# Mutating a nanobody against a DUF4097 domain-containing protein

Target, a DUF4097 domain-containing protein from Lachnospiraceae (possibly one domain of it): MIQVNISLSTGDINFFASVSKLAKIKAITGNIRVENTSAGALDLSVTTGKVTVSGATCRDDITVDVVTGSAYLTDSSCRSVISSGITGSISLNNVIQEVRMDRKNE

Starting nanobody, numbered sequentially along the chain: QVKLEESGGGLVQAGGSLRLSCAASGRTSSIRIMGWFRQTPGKERELVAAIAWSLGSAHYADSVKGRFTISRDNAKSTVYLQMNSLKPEDTAVYYCAAAGNNYNEKYWGPGTQVTVSS

Predicted complex (target, then binder):
């Protein structure tokens, strides 16, 4: 798959795939579970609920937005984790991020 | 850095309406989520309504569903809370909240009082 765009109002989304570019997954109320997935980037959003990412390999960013609830990322690699939320928490366990170092010049 | 400013609070009779506004200023391009919370003395802040930029839809607390509507102006970093059929139980300080690109990047407004008289 080149790109994936999944949206659901209420319910759980379980995702396992290889995506060459972006996988965007959204839910309003419910849980998103991403397991054993390779992608260019992951963009995961839930208003109320939980985001779980396990065994993801991304060349670029993993973005996780959870307005109320929590996000759990384990055993994954990416450029960086970009996370946003008003309440709840985010937990990272064994997540490798390739963060660019500051440079004085180009 | 993001600064939030609420407006539109005040005193209103039960059954009436108010419209709250929250304008975000500063480095607003990092904002991914905005919402409204409320608090009465001695209780914790509770979620009223929220919208995430990526979702394009809103979430509401059960106690306000059907009466309150959150909306946003994409051209401005502004969210609104239209509050209809107000009840004395809706009396609280209403806070605008925003979350940025980092989970530690959370912003709160100073709050605006809403008082609903019976």

Nothing here was measured: the structures were predicted, and every outcome was inferred from them.

1. With A97R in CDR3, the modelled interface improved greatly over the starting design. Ala97 had rested against target Ile86; arginine kept that contact and added a hydrogen bond to the Ile86 backbone, probably helped by its long reach. Binder Ile33 also gained a contact with target Gly85, although binder Ala50, Lys106 and Trp108 lost contacts. This variant became the current lead.

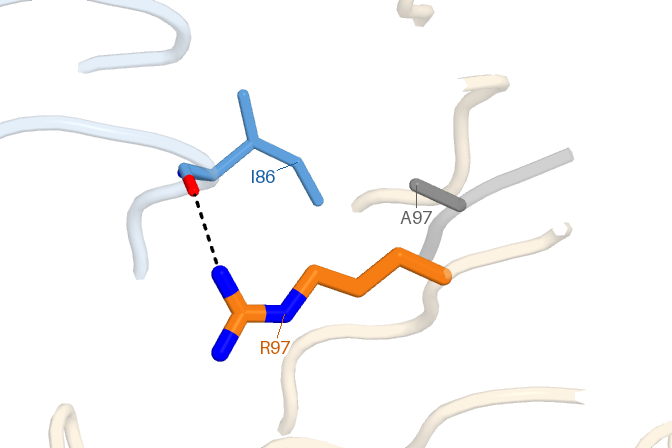
A97R beside target Ile86, with the old side chain in gray, the new one in orange and the target in blue. These views use one predicted model apiece and draw its polar contacts as dashes; a bond that most other predictions lack is treated as absent in the text.

2. R32Y in CDR1 ranked far below the current lead. Arg32 had formed a salt bridge with target Asp65 and lain against target Ile82 and Ser84. With tyrosine, the nanobody could not be placed reliably. Losing the positive charge opposite an acidic residue was a plausible cause.

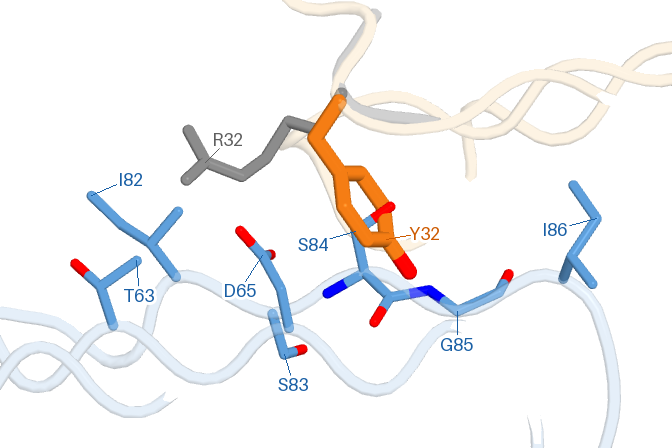
R32Y superimposed on the earlier pose, near target Asp65, Ile82 and Ser84.

3. A99V in CDR3 was strongly disfavored by the calculation. Ala99 had only grazed target Ser84, Gly85 and Ile86, and the valine variant had no dependable binding geometry. Light contact need not mean spare room: a branched side chain may have been too wide here.

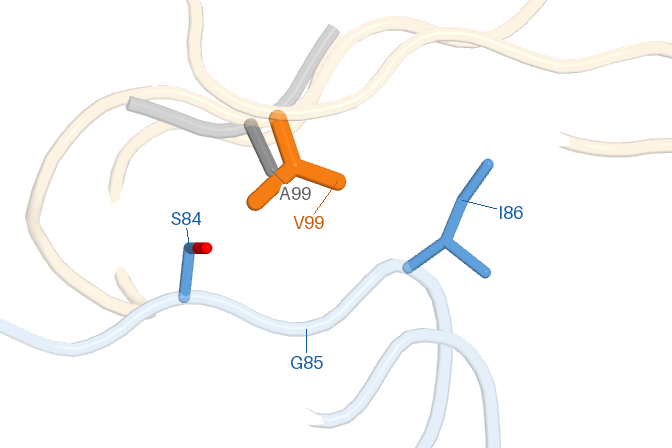
A99V beside target Ser84, Gly85 and Ile86.

4. Predicted affinity fell sharply with S54W/Y103Q. In CDR2, Ser54 had hydrogen-bonded to target Asp65, whereas tryptophan found no steady partner. In CDR3, Tyr103 had spread across the target surface between Ser83 and Ile90, making several hydrogen bonds to its backbone; glutamine kept only the Ile90 contact. Either mutation could have caused the decline.

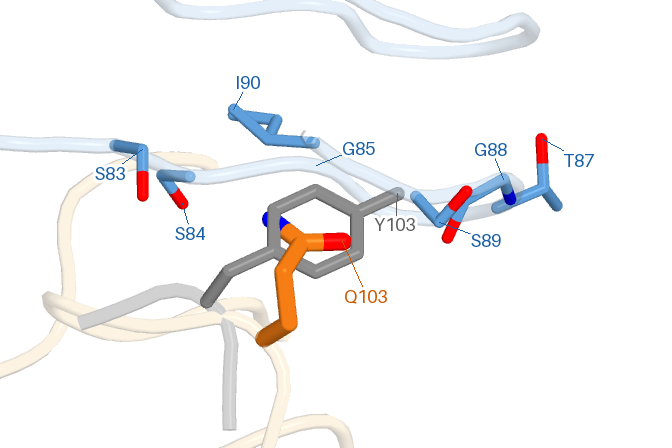
Y103Q with target residues including Ser83, Gly88 and Ile90.

5. I33W/K106F ranked far worse. Ile33 in CDR1 had nestled against target Val67, Ser84, Gly85 and Ile86, and Lys106 in CDR3 had also touched that isoleucine. No trustworthy pose emerged for the variant. Two aromatic side chains may have crowded this patch, but their effects could not be separated.

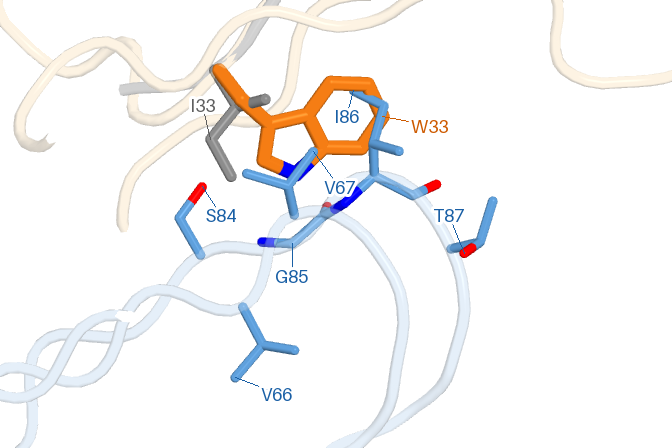
I33W overlaid on the earlier pose, near target Val67, Ser84, Gly85 and Ile86.

6. The modelled interface deteriorated greatly with R32N. Asparagine touched and hydrogen-bonded to target Ser84, but target Asp65 lost both its salt bridge and its hydrogen bond from binder Ser54. New packing by binder Leu47 and Ala99 did not compensate. Two very different neutral replacements had now fared badly, suggesting that the charge of Arg32 mattered.

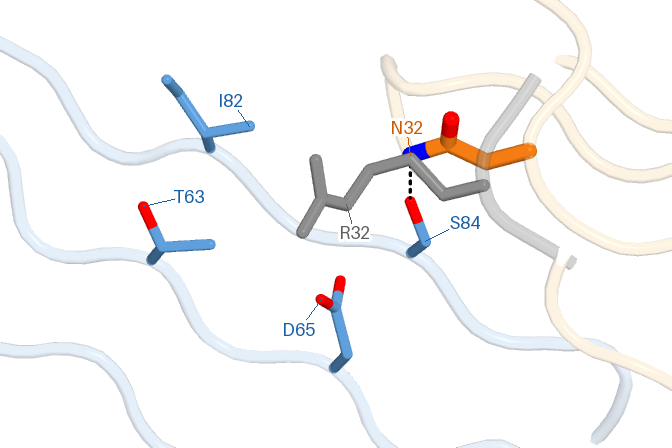
R32N with target Thr63, Asp65, Ile82 and Ser84.

7. R97M ranked lower, so the current lead kept its arginine. Methionine still lay against target Ile86, but its side chain could not donate a hydrogen bond to the backbone, and other contacts were both gained and lost. Together with step 1, this suggested that arginine offered something beyond length, most likely its polar tip.

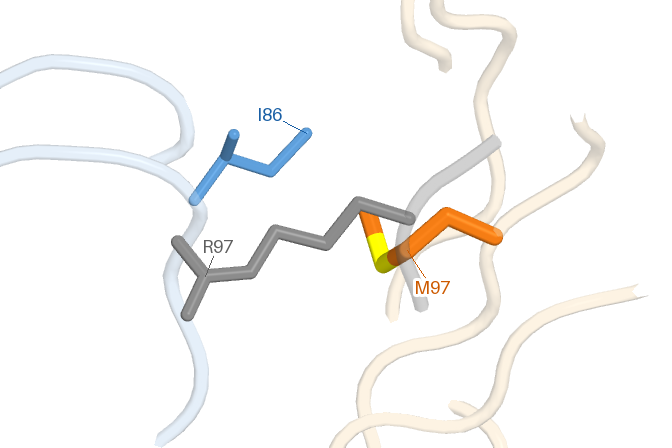
R97M beside target Ile86.

8. The calculation strongly disfavored A50W in CDR2. Ala50 had made only glancing contact with target Val67 and Ile86, and with tryptophan the placement of the nanobody became uncertain. The large indole ring probably needed more space than this site offered.

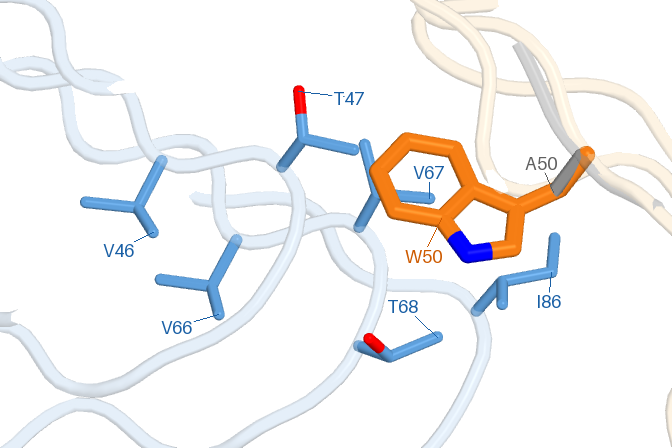
A50W superimposed on the earlier pose, near target Thr47, Val67 and Ile86.

9. Predicted affinity rose with G56D in CDR2. Neither glycine nor aspartate touched the target consistently, so the contacts did not explain the gain. Aspartate adds charge and restricts backbone freedom, but a role for either remained conjecture. The current lead now carried A97R/G56D.

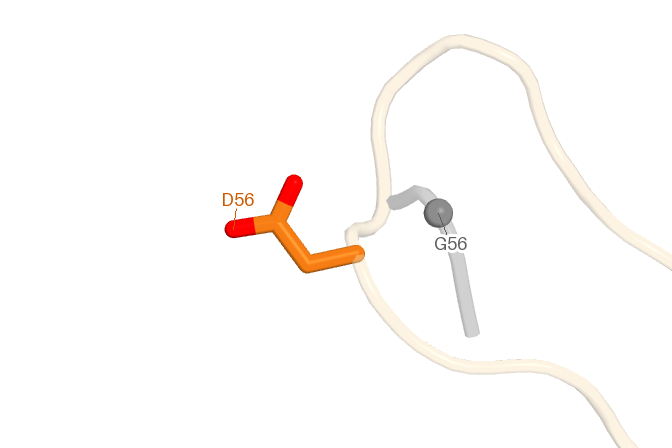
G56D, with no target residue near enough to be drawn.

10. Y103N/N104P in CDR3 ranked worse than the current lead. Asn103 preserved a backbone-to-backbone hydrogen bond with target Ser83 and contact with target Ile90, but gave up the rest of the tyrosine's broad footprint. Binder position 104 had no stable contact before or after. The missing ring was a likely cause, although proline could also have distorted the loop.

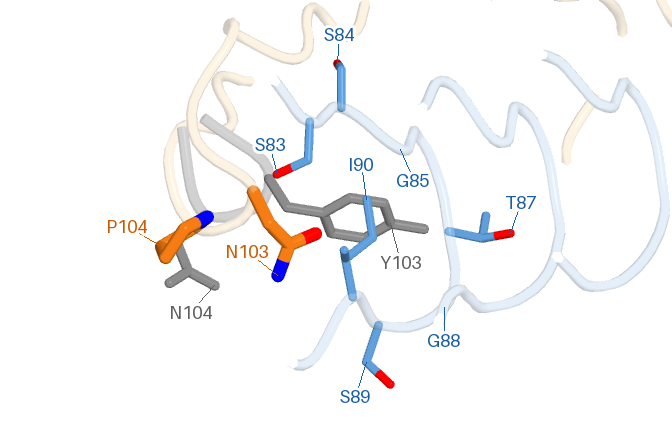
Y103N/N104P with target residues including Ser83, Ser89 and Ile90.

11. With G35E/L55W, predicted affinity fell steeply. Gly35 in CDR1 had just brushed target Ile86, while Leu55 in CDR2 had leaned on target Lys26, Ser45 and Thr47. The variant yielded no reliable pose. A charge beside the target's nonpolar isoleucine, extra bulk in CDR2, or both could have been responsible.

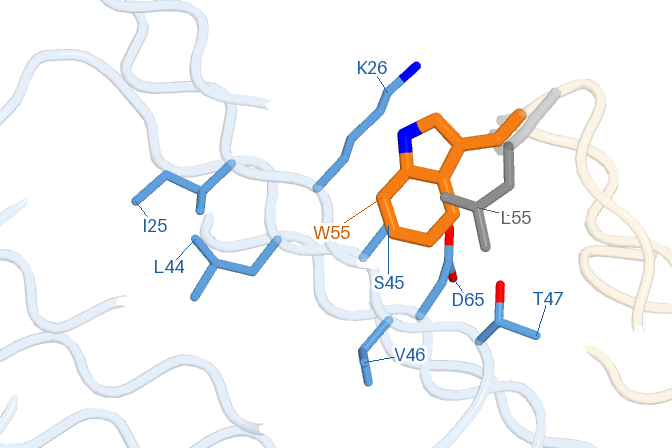
L55W overlaid on the earlier pose, near target Lys26, Ser45 and Thr47.

12. N101Y/Y103M in CDR3 ranked much lower. Binder Tyr101 retained the backbone pairing with target Ser83 and added contact with target Arg103. Binder Met103 touched target Ser84, Ser89 and Ile90 but made none of the former tyrosine's hydrogen bonds. This again pointed to the value of Tyr103, without isolating it.

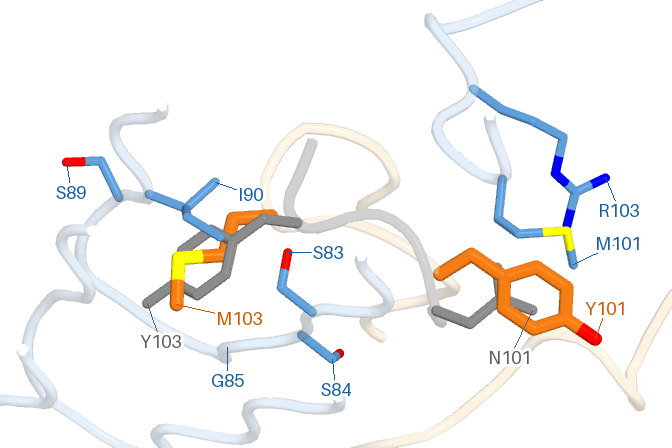
N101Y/Y103M with target residues including Ser83, Ile90 and Arg103.

13. The modelled interface deteriorated with S54P. In the current lead, Ser54 hydrogen-bonded to target Ser45 and Asp65 and, through its backbone, to target Lys26. Proline merely skimmed that aspartate, and binder Leu47 lost contact with target Ile86. Lacking a hydroxyl and constraining the backbone, proline appeared poorly suited to this polar cluster.

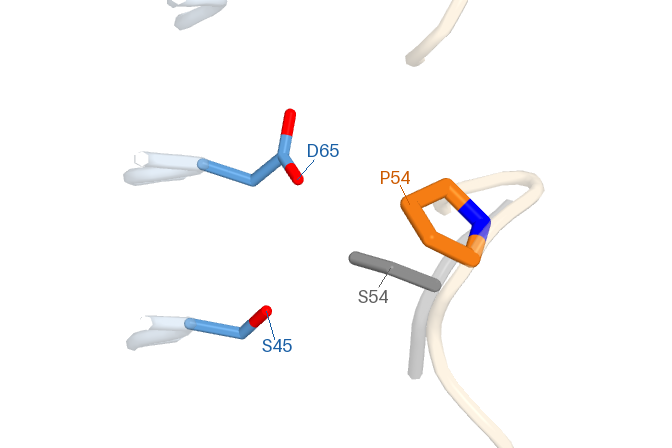
S54P beside target Ser45 and Asp65.

14. S57Q/A58G in CDR2 was favored by the calculation and joined the current lead. Ser57 had scarcely reached target Ile28 and Thr47; the longer glutamine settled against the former and made a backbone hydrogen bond to the latter. Binder position 58 remained in marginal contact with target Thr47, and binder His59 gained a hydrogen bond to target Thr68. Glutamine's reach, glycine's flexibility or both may have helped. The gain came even though binder Phe37 lost contact with target Thr87, and binder Arg97 lost its packing and hydrogen bond with target Ile86.

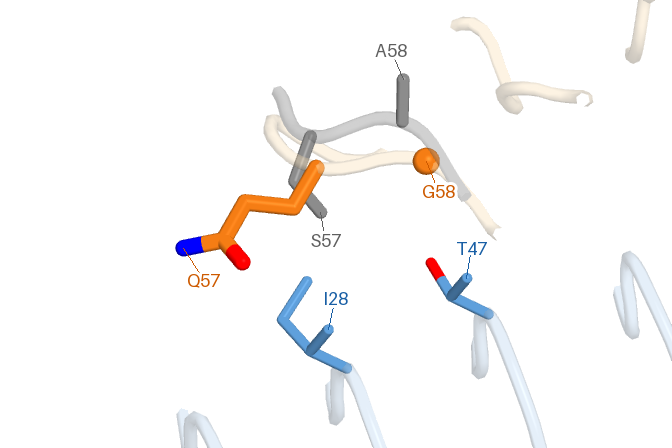
S57Q/A58G beside target Ile28 and Thr47.

15. K106Y ranked below the current lead. Lys106 had hydrogen-bonded to the backbone of target Gly85, whereas tyrosine made no lasting contact. Binder Tyr103 also lost hydrogen bonds to target Ser83 and Gly88, as did binder Ser54 to target Asp65. The flexible lysine may have helped keep CDR3 seated.

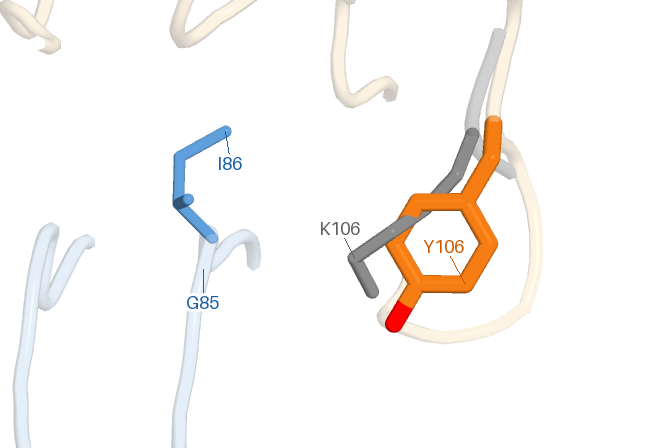
K106Y near target Gly85 and Ile86.

16. Predicted affinity fell markedly with A50Y. Where alanine had hardly touched the target, tyrosine pressed against target Thr47 and Val67 and hydrogen-bonded to target Thr48 and the Thr47 backbone. However, binder Gln57 lost its hydrogen bond, and binder Leu47 and Leu55 lost packing contacts. As in step 8, a large ring seemed hard to accommodate, here even while making contacts of its own.

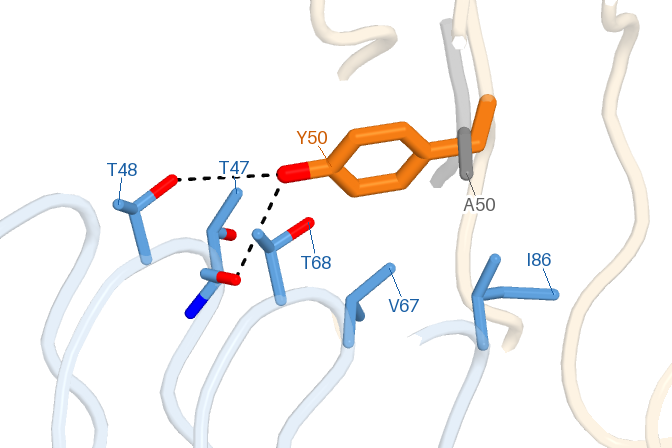
A50Y with target Thr47, Thr48, Val67, Thr68 and Ile86.

17. I33G ranked far worse, leaving the current lead unchanged. Ile33 had covered target Val67, Ser84, Gly85 and Ile86, but glycine retained only a faint touch on the last of these. Binder Arg32, Leu47 and Ala99 also lost contacts, while Phe37 and Arg97 regained some. Removing the side chain probably left a gap over a largely nonpolar patch.

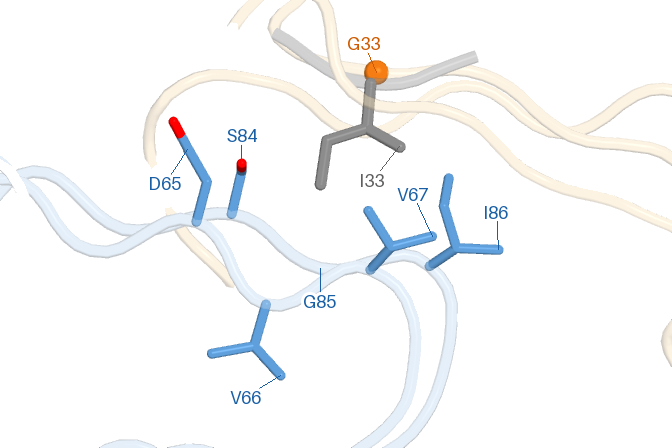
I33G with target residues including Val67, Ser84, Gly85 and Ile86.

The best design overall came from step 14 and carried A97R/G56D/S57Q/A58G. It ranked far higher than the starting nanobody, and its interface was predicted with confidence.

Final nanobody: QVKLEESGGGLVQAGGSLRLSCAASGRTSSIRIMGWFRQTPGKERELVAAIAWSLDQGHYADSVKGRFTISRDNAKSTVYLQMNSLKPEDTAVYYCRAAGNNYNEKYWGPGTQVTVSS

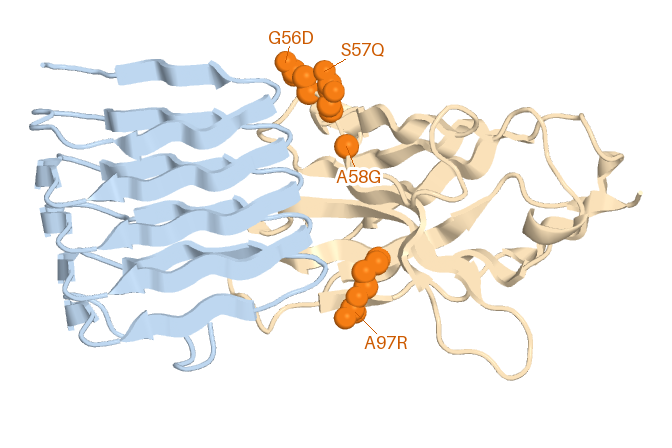
The final complex, with the target in pale blue, the binder in pale orange and the side chains changed by A97R/G56D/S57Q/A58G as orange spheres.

Against this target, the predictions favored a positive side chain at binder position 32 and a small hydrogen-bonding one at 54, both facing target Asp65. They also favored a medium-sized hydrophobic residue at binder position 33, over target Val67 and Ile86, with framework Phe37 and Leu47 sharing the Ile86 contact.

In CDR3, the backbone of binder residues 99 to 101 and 103 hydrogen-bonded to the target strand at Ser83 and Ser84. The calculation preferred long hydrogen-bond donors at binder positions 97 and 106, although Arg97's direct contacts did not persist. It also preferred designs retaining the aromatic Tyr103, which was only ever replaced alongside another mutation. In CDR2, the favored design set Leu55, Gln57 and His59 against the surface around target Thr47; Gly58 was never tested alone, and the benefit of Asp56 remained unexplained.

The predictions argued against neutralizing binder Arg32, stripping away the Ile33 side chain, placing proline at 54 or an aromatic ring at 106, and enlarging Ala50 or Ala99. Those two alanines made little side-chain contact, yet every larger replacement tried was strongly disfavored.